# Nanobody variants against a bacterial L,D-TPase catalytic domain-containing protein

Target, a bacterial L,D-TPase catalytic domain-containing protein: MLDLVASLVVDLSDQKLTVYNSNHDVVRVIPVSTGKASTPTPIFDTKVFTKYRAVTLRGRTYTVPGVPYTMCVSANEAICMHAAPWQENAGKAFGVPRSNGCVRMPLAHARWLFENTPKGTPVSIQA

Starting nanobody (both chains numbered sequentially): QLQLVESGGGLVQAGGSMRLSCAASGTSDIDSMGWHRQAPGKQRELVAKIGVIFELYDDSVKGRFTISRDNTKNTVYLQMNSLKVEDTAVYYCAAKLHSTPDQWYWGQGTQVTVSS

Here is the predicted structure of the unmutated complex.
Amino acid sequence: MLDLVASLVVDLSDQKLTVYNSNHDVVRVIPVSTGKASTPTPIFDTKVFTKYRAVTLRGRTYTVPGVPYTMCVSANEAICMHAAPWQENAGKAFGVPRSNGCVRMPLAHARWLFENTPKGTPVSIQA
Amino acid sequence: QLQLVESGGGLVQAGGSMRLSCAASGTSDIDSMGWHRQAPGKQRELVAKIGVIFELYDDSVKGRFTISRDNTKNTVYLQMNSLKVEDTAVYYCAAKLHSTPDQWYWGQGTQVTVSS
Repeated sequence: MLDLVASLVVDLSDQKLTVYNSNHDVVRVIPVSTGKASTPTPIFDTKVFTKYRAVTLRGRTYTVPGVPYTMCVSANEAICMHAAPWQENAGKAFGVPRSNGCVRMPLAHARWLFENTPKGTPVSIQA
Repeated sequence: QLQLVESGGGLVQAGGSMRLSCAASGTSDIDSMGWHRQAPGKQRELVAKIGVIFELYDDSVKGRFTISRDNTKNTVYLQMNSLKVEDTAVYYCAAKLHSTPDQWYWGQGTQVTVSS
């Protein structure tokens, strides 16, 4: 049986998240915004630990209620992937580092990924 | 040794407000803190959790309850506004330690009673 989402690769230099199925075919490439140079997203191999449909995101300069489709990739939940509708609504392009360490993505992509990515899915964050 | 000490519970009329506090002592290894509640005859359920980068709330309390944390005092707060009779429960402070991420540690609980 083909698993639609079997592994995820975040490329920090290209600001992309690539979704692979169980045959290692590319299913989707998602433009992302990861950590700024001052607050970089760490390079490591990990997995999806926890999933939340909505959280109140608390950054250094903002608090955003109702942030949807959050998947945390560190056990302490300090590094997560999530939708960033405030970035979309502000017209700020993905593909550029903007966050305090989390992986931001467009809302429609975040919804799709959340609905199709089980806990435990391998995630590799690479330079 | 981790100790969690709740305060602030009691009796309040529906529509009223109450603030719970929980002070943590005995370790610096706290990863996240939160509040759970247990109504008579029901299972303990998450009310609110505050972690490193986000807060989350049970749907039944969104917009009425606010969790906050004072890191200088290792203290978490639950501000409860627009209280309803359905909010009546024993409220437990909870913490997770970085070294034992699979285990919640619990306070003694504080009774909150909302009267009509």

All structures and binding effects were predicted by computation, and none was measured.

## Design 1: S32I

The CDR1 edit S32I gave a predicted gain over the start. Binder Ser32 had no consistent partner, whereas Ile32 rested against target Glu77. Although glutamate ends in a charge, its methylene groups offer a nonpolar surface, which the larger isoleucine may have reached. This variant became the working design.

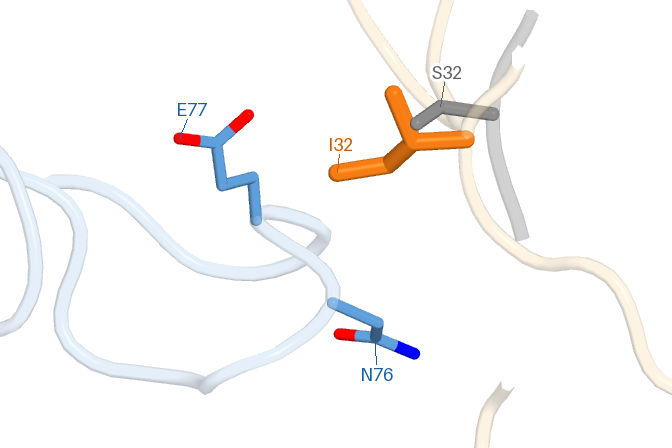
The S32I edit beside target Asn76 and Glu77, with the old side chain in gray, the new one in orange and target residues in blue. These views use one predicted model apiece and draw its polar contacts as dashes; some don't hold up in repeat predictions, and the text doesn't count them.

## Design 2: D31N and E55S

With D31N and E55S, the modelled interaction became much weaker than in the working design. Binder Asp31 had touched target Asn76, while Glu55 had formed a backbone hydrogen bond with target Thr56 and a salt bridge with Arg58. The variant could not be placed reliably. Serine cannot form that salt bridge, a plausible cost, but either edit could have been responsible, and both were dropped.

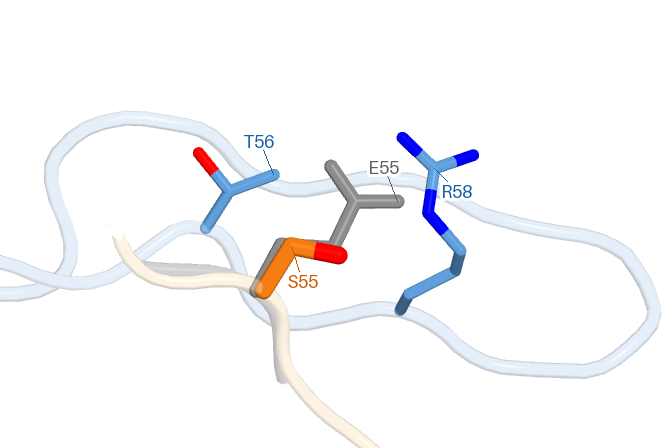
E55S overlaid on the working design's pose, near target Thr56 and Arg58.

## Design 3: D31Y and F54N

Pairing D31Y with F54N caused a large predicted loss and was rejected. Binder Phe54 had lain among target Tyr52, Val55, Leu57, Cys72 and Glu77. A polar amide may have suited this largely hydrophobic patch poorly, or tyrosine at binder position 31 may have crowded target Asn76. No dependable binding geometry emerged to distinguish these explanations.

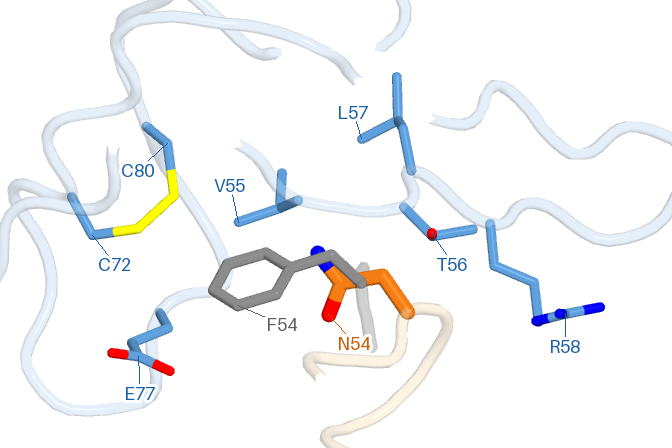
F54N superimposed on the working design's pose, among target Val55, Leu57, Cys72 and Glu77.

## Design 4: K49I and F54R

The K49I and F54R variant was a much poorer predicted binder, so the working design stood. Binder Lys49 had supplied a hydrogen bond to target Tyr52 and a salt bridge to Glu77, neither possible for an isoleucine side chain. Arginine also brought a charge to the mostly nonpolar site of binder Phe54. Either might have hurt, but the new pose was uncertain.

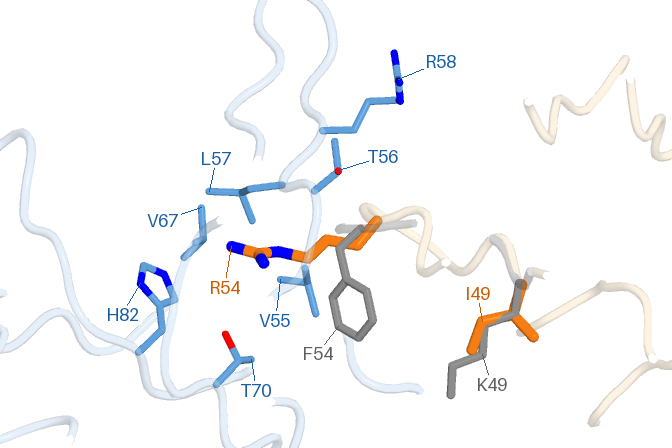
F54R and K49I laid onto the working design's pose, with target Val55, Thr56, Leu57 and Arg58.

## Design 5: K96Q

The single CDR3 edit K96Q was computed to be unfavorable. Binder Lys96 had made no persistent target contact, and Gln96 only grazed target Ala75. These contacts did not explain the loss. Lysine was retained.

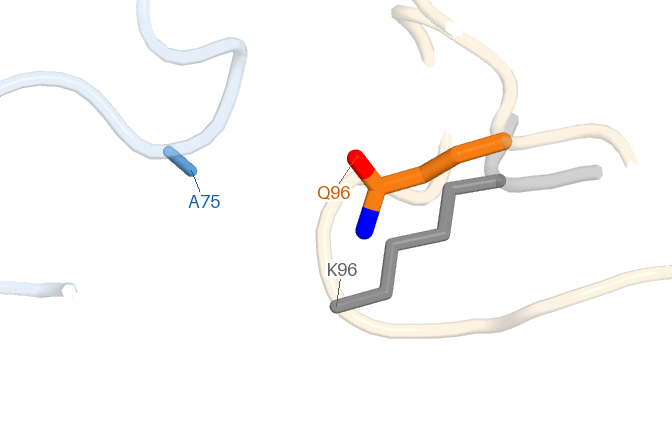
K96Q beside target Ala75.

## Design 6: V52K and I53V

A large predicted loss followed V52K and I53V in CDR2, and neither was kept. Binder Val52 had leaned on target Ala78, while Ile53 had nestled against target Leu57, Ala78 and Cys80 and formed a backbone hydrogen bond with Arg58. The variant's placement was unresolved. Lysine may have been too polar for its surroundings, and valine, one carbon smaller than isoleucine, may have left hydrophobic space unfilled.

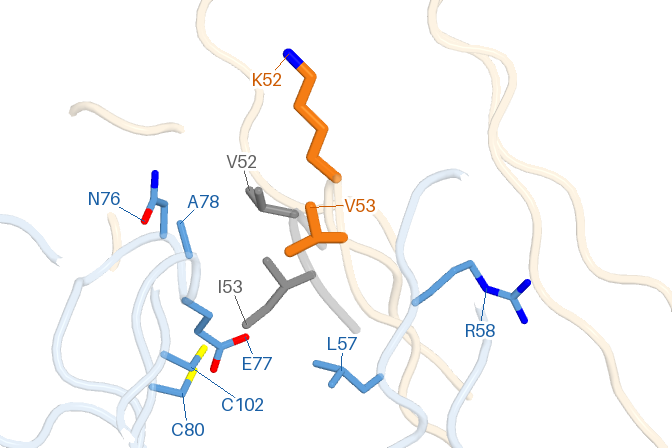
I53V and V52K overlaid on the working design's pose, near target Leu57, Ala78 and Cys80.

## Design 7: I32Y and I53E

Together, I32Y and I53E made the modelled interaction far weaker and were discarded. No trustworthy pose was obtained. Glutamate at binder position 53 would have faced target Leu57, Ala78 and Cys80, and burying a charge without a partner is generally costly. Replacing binder Ile32, which had touched target Glu77, could also have contributed.

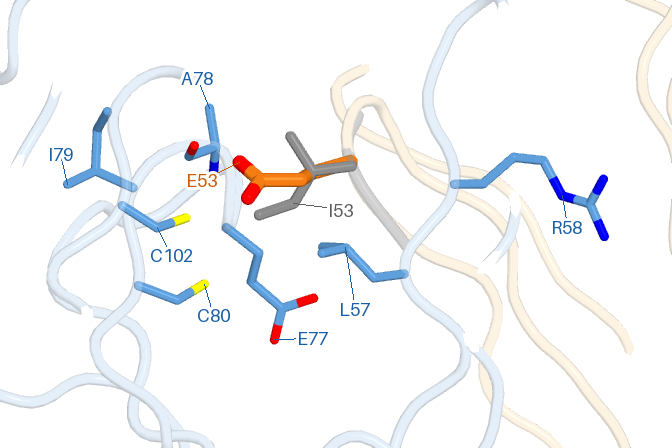
I53E placed on the working design's pose, among target Leu57, Arg58, Ala78 and Cys80.

## Design 8: V52S and F54H

The combination of V52S and F54H was computed to be strongly unfavorable. Both edits made nonpolar binder residues more polar: Val52, which had met target Ala78, and Phe54, which had covered the patch around target Val55 and Cys72. Poorer hydrophobic burial was a possible cause, although the new contacts were too uncertain to interpret. The working design was unchanged.

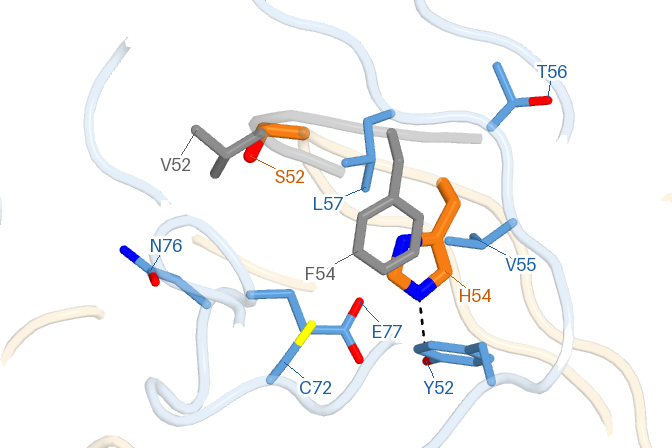
F54H and V52S with target Tyr52, Val55, Cys72, Asn76 and Glu77.

## Design 9: I53Y and F54L

Introducing I53Y with F54L produced a far poorer predicted binder, which was set aside. It had no well-defined position on the target. Tyrosine may have been too bulky for the space that binder Ile53 filled beside target Leu57, Ala78 and Cys80. Leucine preserved the nonpolar character of binder Phe54 but removed its ring, and this pair could not separate the two effects.

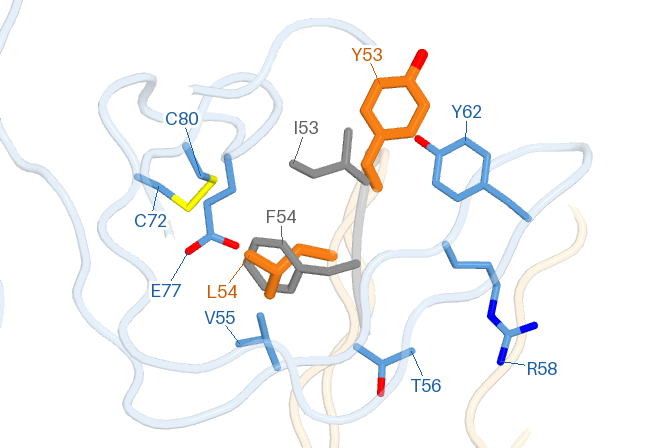
F54L and I53Y near target Val55, Arg58, Tyr62 and Cys80.

## Design 10: I32V and P101G

The edits I32V and P101G led to a large predicted loss and were not carried forward. Binder Ile32 had contacted target Glu77, and Pro101 in CDR3 had rested on target Ala75. Both replacements removed nonpolar surface, and exchanging rigid proline for flexible glycine may also have loosened the loop. The modelled complex was too uncertain to support either idea directly.

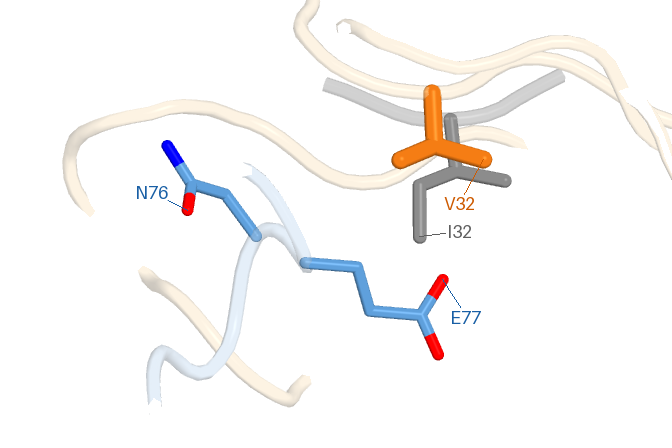
I32V next to target Asn76 and Glu77.

## Design 11: V52Y and L56D

The modelled interaction weakened sharply with V52Y and L56D, so both were dropped. Binder Val52 had touched target Ala78, and binder Leu56 had lain against target Tyr52. Although no reliable arrangement was found, a large ring might have crowded the first site, while aspartate would have offered little nonpolar surface at the second.

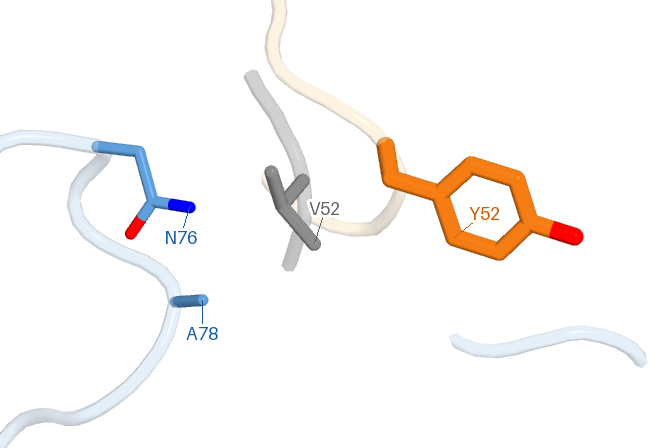
V52Y superimposed on the working design's pose, beside target Asn76 and Ala78.

## Design 12: F54L and L56Y

Combining F54L with L56Y yielded a better predicted binder, which became the working design. Binder Leu54 still touched target Tyr52 and Val55 but lacked phenylalanine's contacts with Leu57, Cys72 and Glu77. Binder Ile53 also lost touch with target Cys80. Like the leucine before it, binder Tyr56 lay against target Tyr52.

An aromatic partner may have suited that target ring better, though neither edit was tested alone. Because F54L was accommodated here, I53Y became the likelier source of the loss in design 9.

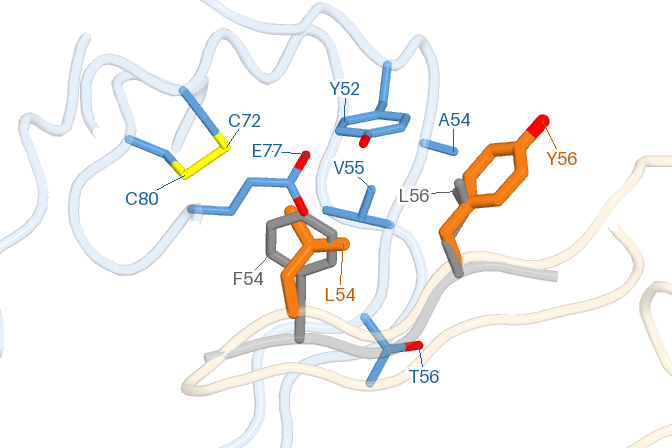
F54L and L56Y with target Tyr52, Val55, Cys72 and Glu77.

## Design 13: L54A and H98K

With L54A and H98K, the modelled interaction grew stronger, and both edits joined the working design. Binder Ala54 contacted target Glu77, where leucine had reached Tyr52 and Val55. In CDR3, His98 had only brushed target Asn76, and Lys98 found no regular partner.

Elsewhere, binder Asp31 gained contact with target Ala75, and binder Val52 gained both packing and a backbone hydrogen bond with target Asn76. The small alanine may have let CDR2 settle closer to this target loop, but the gain could not be assigned to either edit alone.

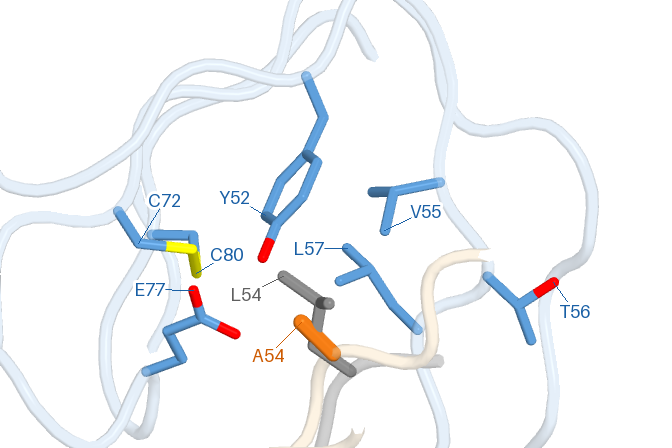
L54A among target Tyr52, Val55, Cys72 and Glu77.

## Design 14: I53R and A54M

The pair I53R and A54M was computed to be highly unfavorable and was rejected. In the working design, binder Ile53 touched target Leu57, Ala78 and, once again, Cys80, with backbone hydrogen bonds to Arg58 and Glu77. Of these, Arg53 kept only the Ala78 contact and the Arg58 bond, while adding a hydrogen bond to the backbone of target Asn100.

Binder Met54 reached target Tyr52 and Val55 as well as Glu77, and binder Pro101 met target Ala75. However, the contacts that binder Asp31 and Val52 had gained in design 13 disappeared. The new interactions apparently could not make up for the lost packing and backbone pairing.

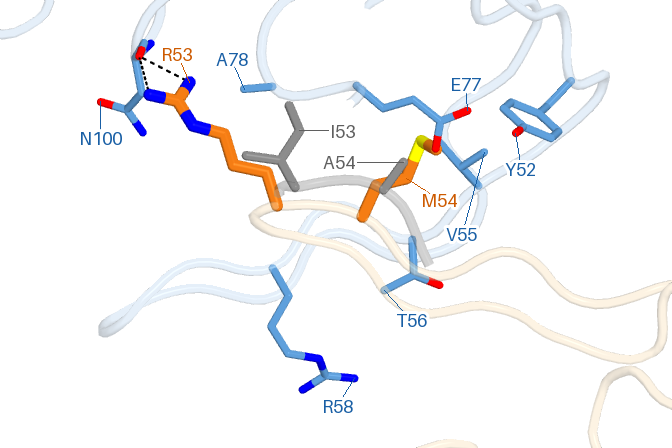
I53R and A54M near target Tyr52, Val55, Arg58, Ala78 and Asn100.

## Design 15: K49F and I53T

A much poorer predicted binder resulted from K49F and I53T, and neither was adopted. Binder Lys49 had both touched and hydrogen-bonded to target Tyr52, and phenylalanine's side chain could not supply that bond. Threonine is branched like isoleucine but smaller and polar, so it may have fitted poorly against target Leu57, Ala78 and Cys80. The variant's own contacts could not be established.

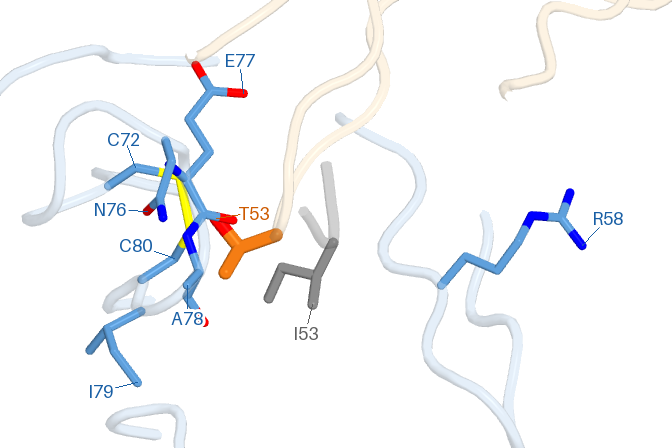
I53T laid onto the working design's pose, with target Arg58, Glu77, Ala78 and Cys80.

## Design 16: G51K and I53T

Making G51K alongside I53T brought a large predicted loss, leaving the working design in place. Binder Gly51 had lightly touched target Asn76 and Glu77, where a long lysine might not have found room. Again, no convincing pose emerged. Sharing I53T with design 15 cast suspicion on threonine without isolating its effect.

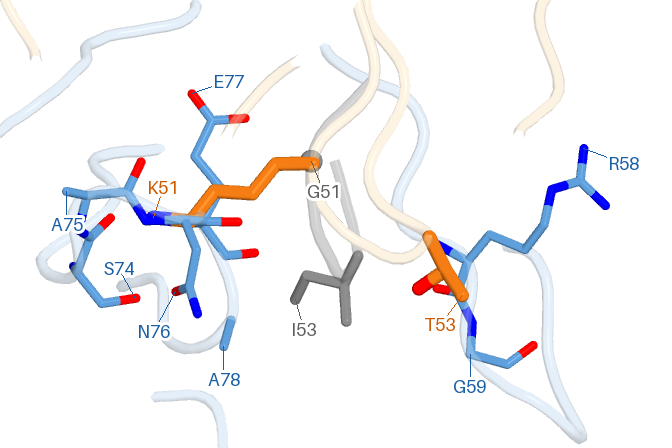
I53T and G51K overlaid on the working design's pose, near target Arg58, Asn76, Glu77 and Ala78.

## Design 17: V52A

The edit V52A left predicted binding essentially unchanged. Binder Ala52 preserved valine's backbone hydrogen bond with target Asn76 and its packing against Asn76 and Ala78. Neighboring binder Ile53 traded contact with target Cys80 for packing against Arg58. A methyl group therefore seemed sufficient at binder position 52, but it offered no clear advantage, and valine stayed.

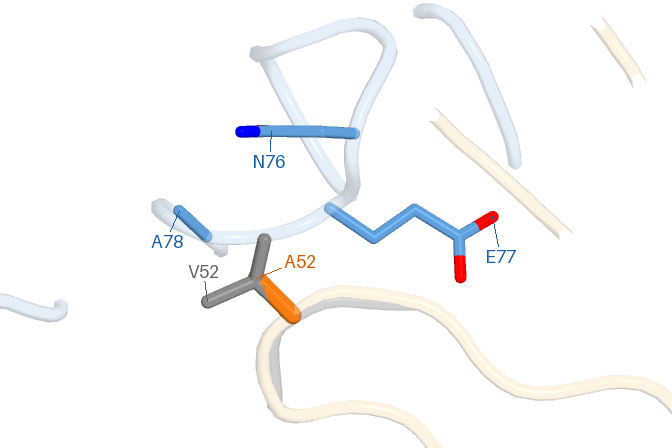
V52A beside target Asn76, Glu77 and Ala78.

## Design 18: V52I and I53L

With V52I and I53L, the modelled interaction became weaker, and both were left out. Binder Ile52 retained valine's contacts. Binder Leu53 kept the backbone hydrogen bonds and the packing against target Leu57 and Ala78, but reached Arg58 and Tyr62 instead of Cys80. Side-chain shape may have mattered at either position. The missing Cys80 contact was not a sufficient explanation, since designs 12 and 17 had lost it without a predicted penalty.

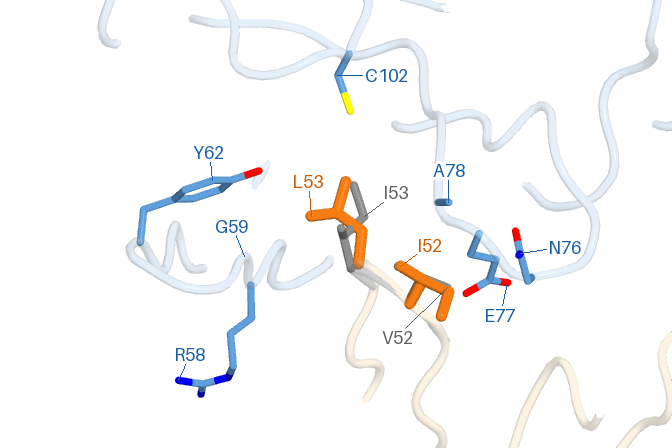
I53L and V52I with target Arg58, Tyr62, Asn76 and Ala78.

## The final design and the target's preferences

Design 13 was the best overall and a far better predicted binder than the start, from which it differed by S32I, F54A, L56Y and H98K.

Final sequence: QLQLVESGGGLVQAGGSMRLSCAASGTSDIDIMGWHRQAPGKQRELVAKIGVIAEYYDDSVKGRFTISRDNTKNTVYLQMNSLKVEDTAVYYCAAKLKSTPDQWYWGQGTQVTVSS

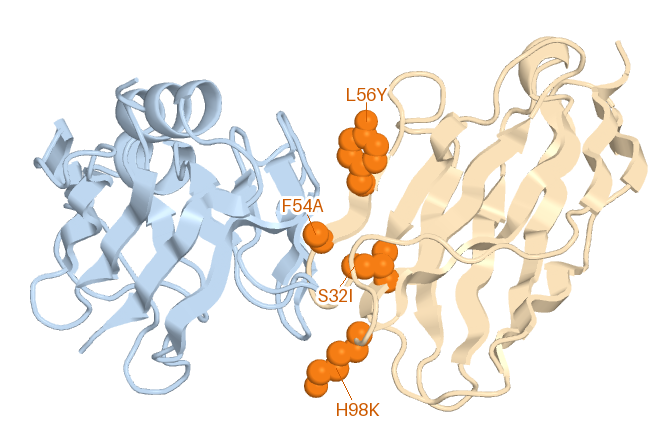
The whole final complex, with the target in pale blue, the binder in pale orange and side chains that differ from the start as orange spheres.

The predictions favored an interface carried by CDR2, with the backbone of binder Val52, Ile53 and Glu55 hydrogen-bonded to a target strand (Thr56 and Arg58) and loop (Asn76 and Glu77). Isoleucine was preferred at binder position 53, against target Leu57, Ala78 and Cys80. Every design replacing it was a poorer predicted binder, although each carried a second edit. Beside it, position 52 suited a small nonpolar residue, valine or alanine. Position 54 accommodated phenylalanine, leucine or alanine, with alanine in the best combination.

Around this core, the favored binder placed aromatic Tyr56 and hydrogen-bonding Lys49 against target Tyr52, and acidic Glu55 against target Arg58. In CDR1, Asp31 and hydrophobic Ile32 covered the target loop from Ala75 to Glu77, and S32I was the only predicted gain traced to a single edit.

The predictions argued against polar or charged side chains at binder positions 52 to 54, bulky ones at 51 to 53, an acid at 56, glycine at 101, and removal of Lys49 or Glu55. All these cautions rested on paired edits. Keeping binder Lys96 rather than glutamine was also favored, despite its lack of a lasting target contact.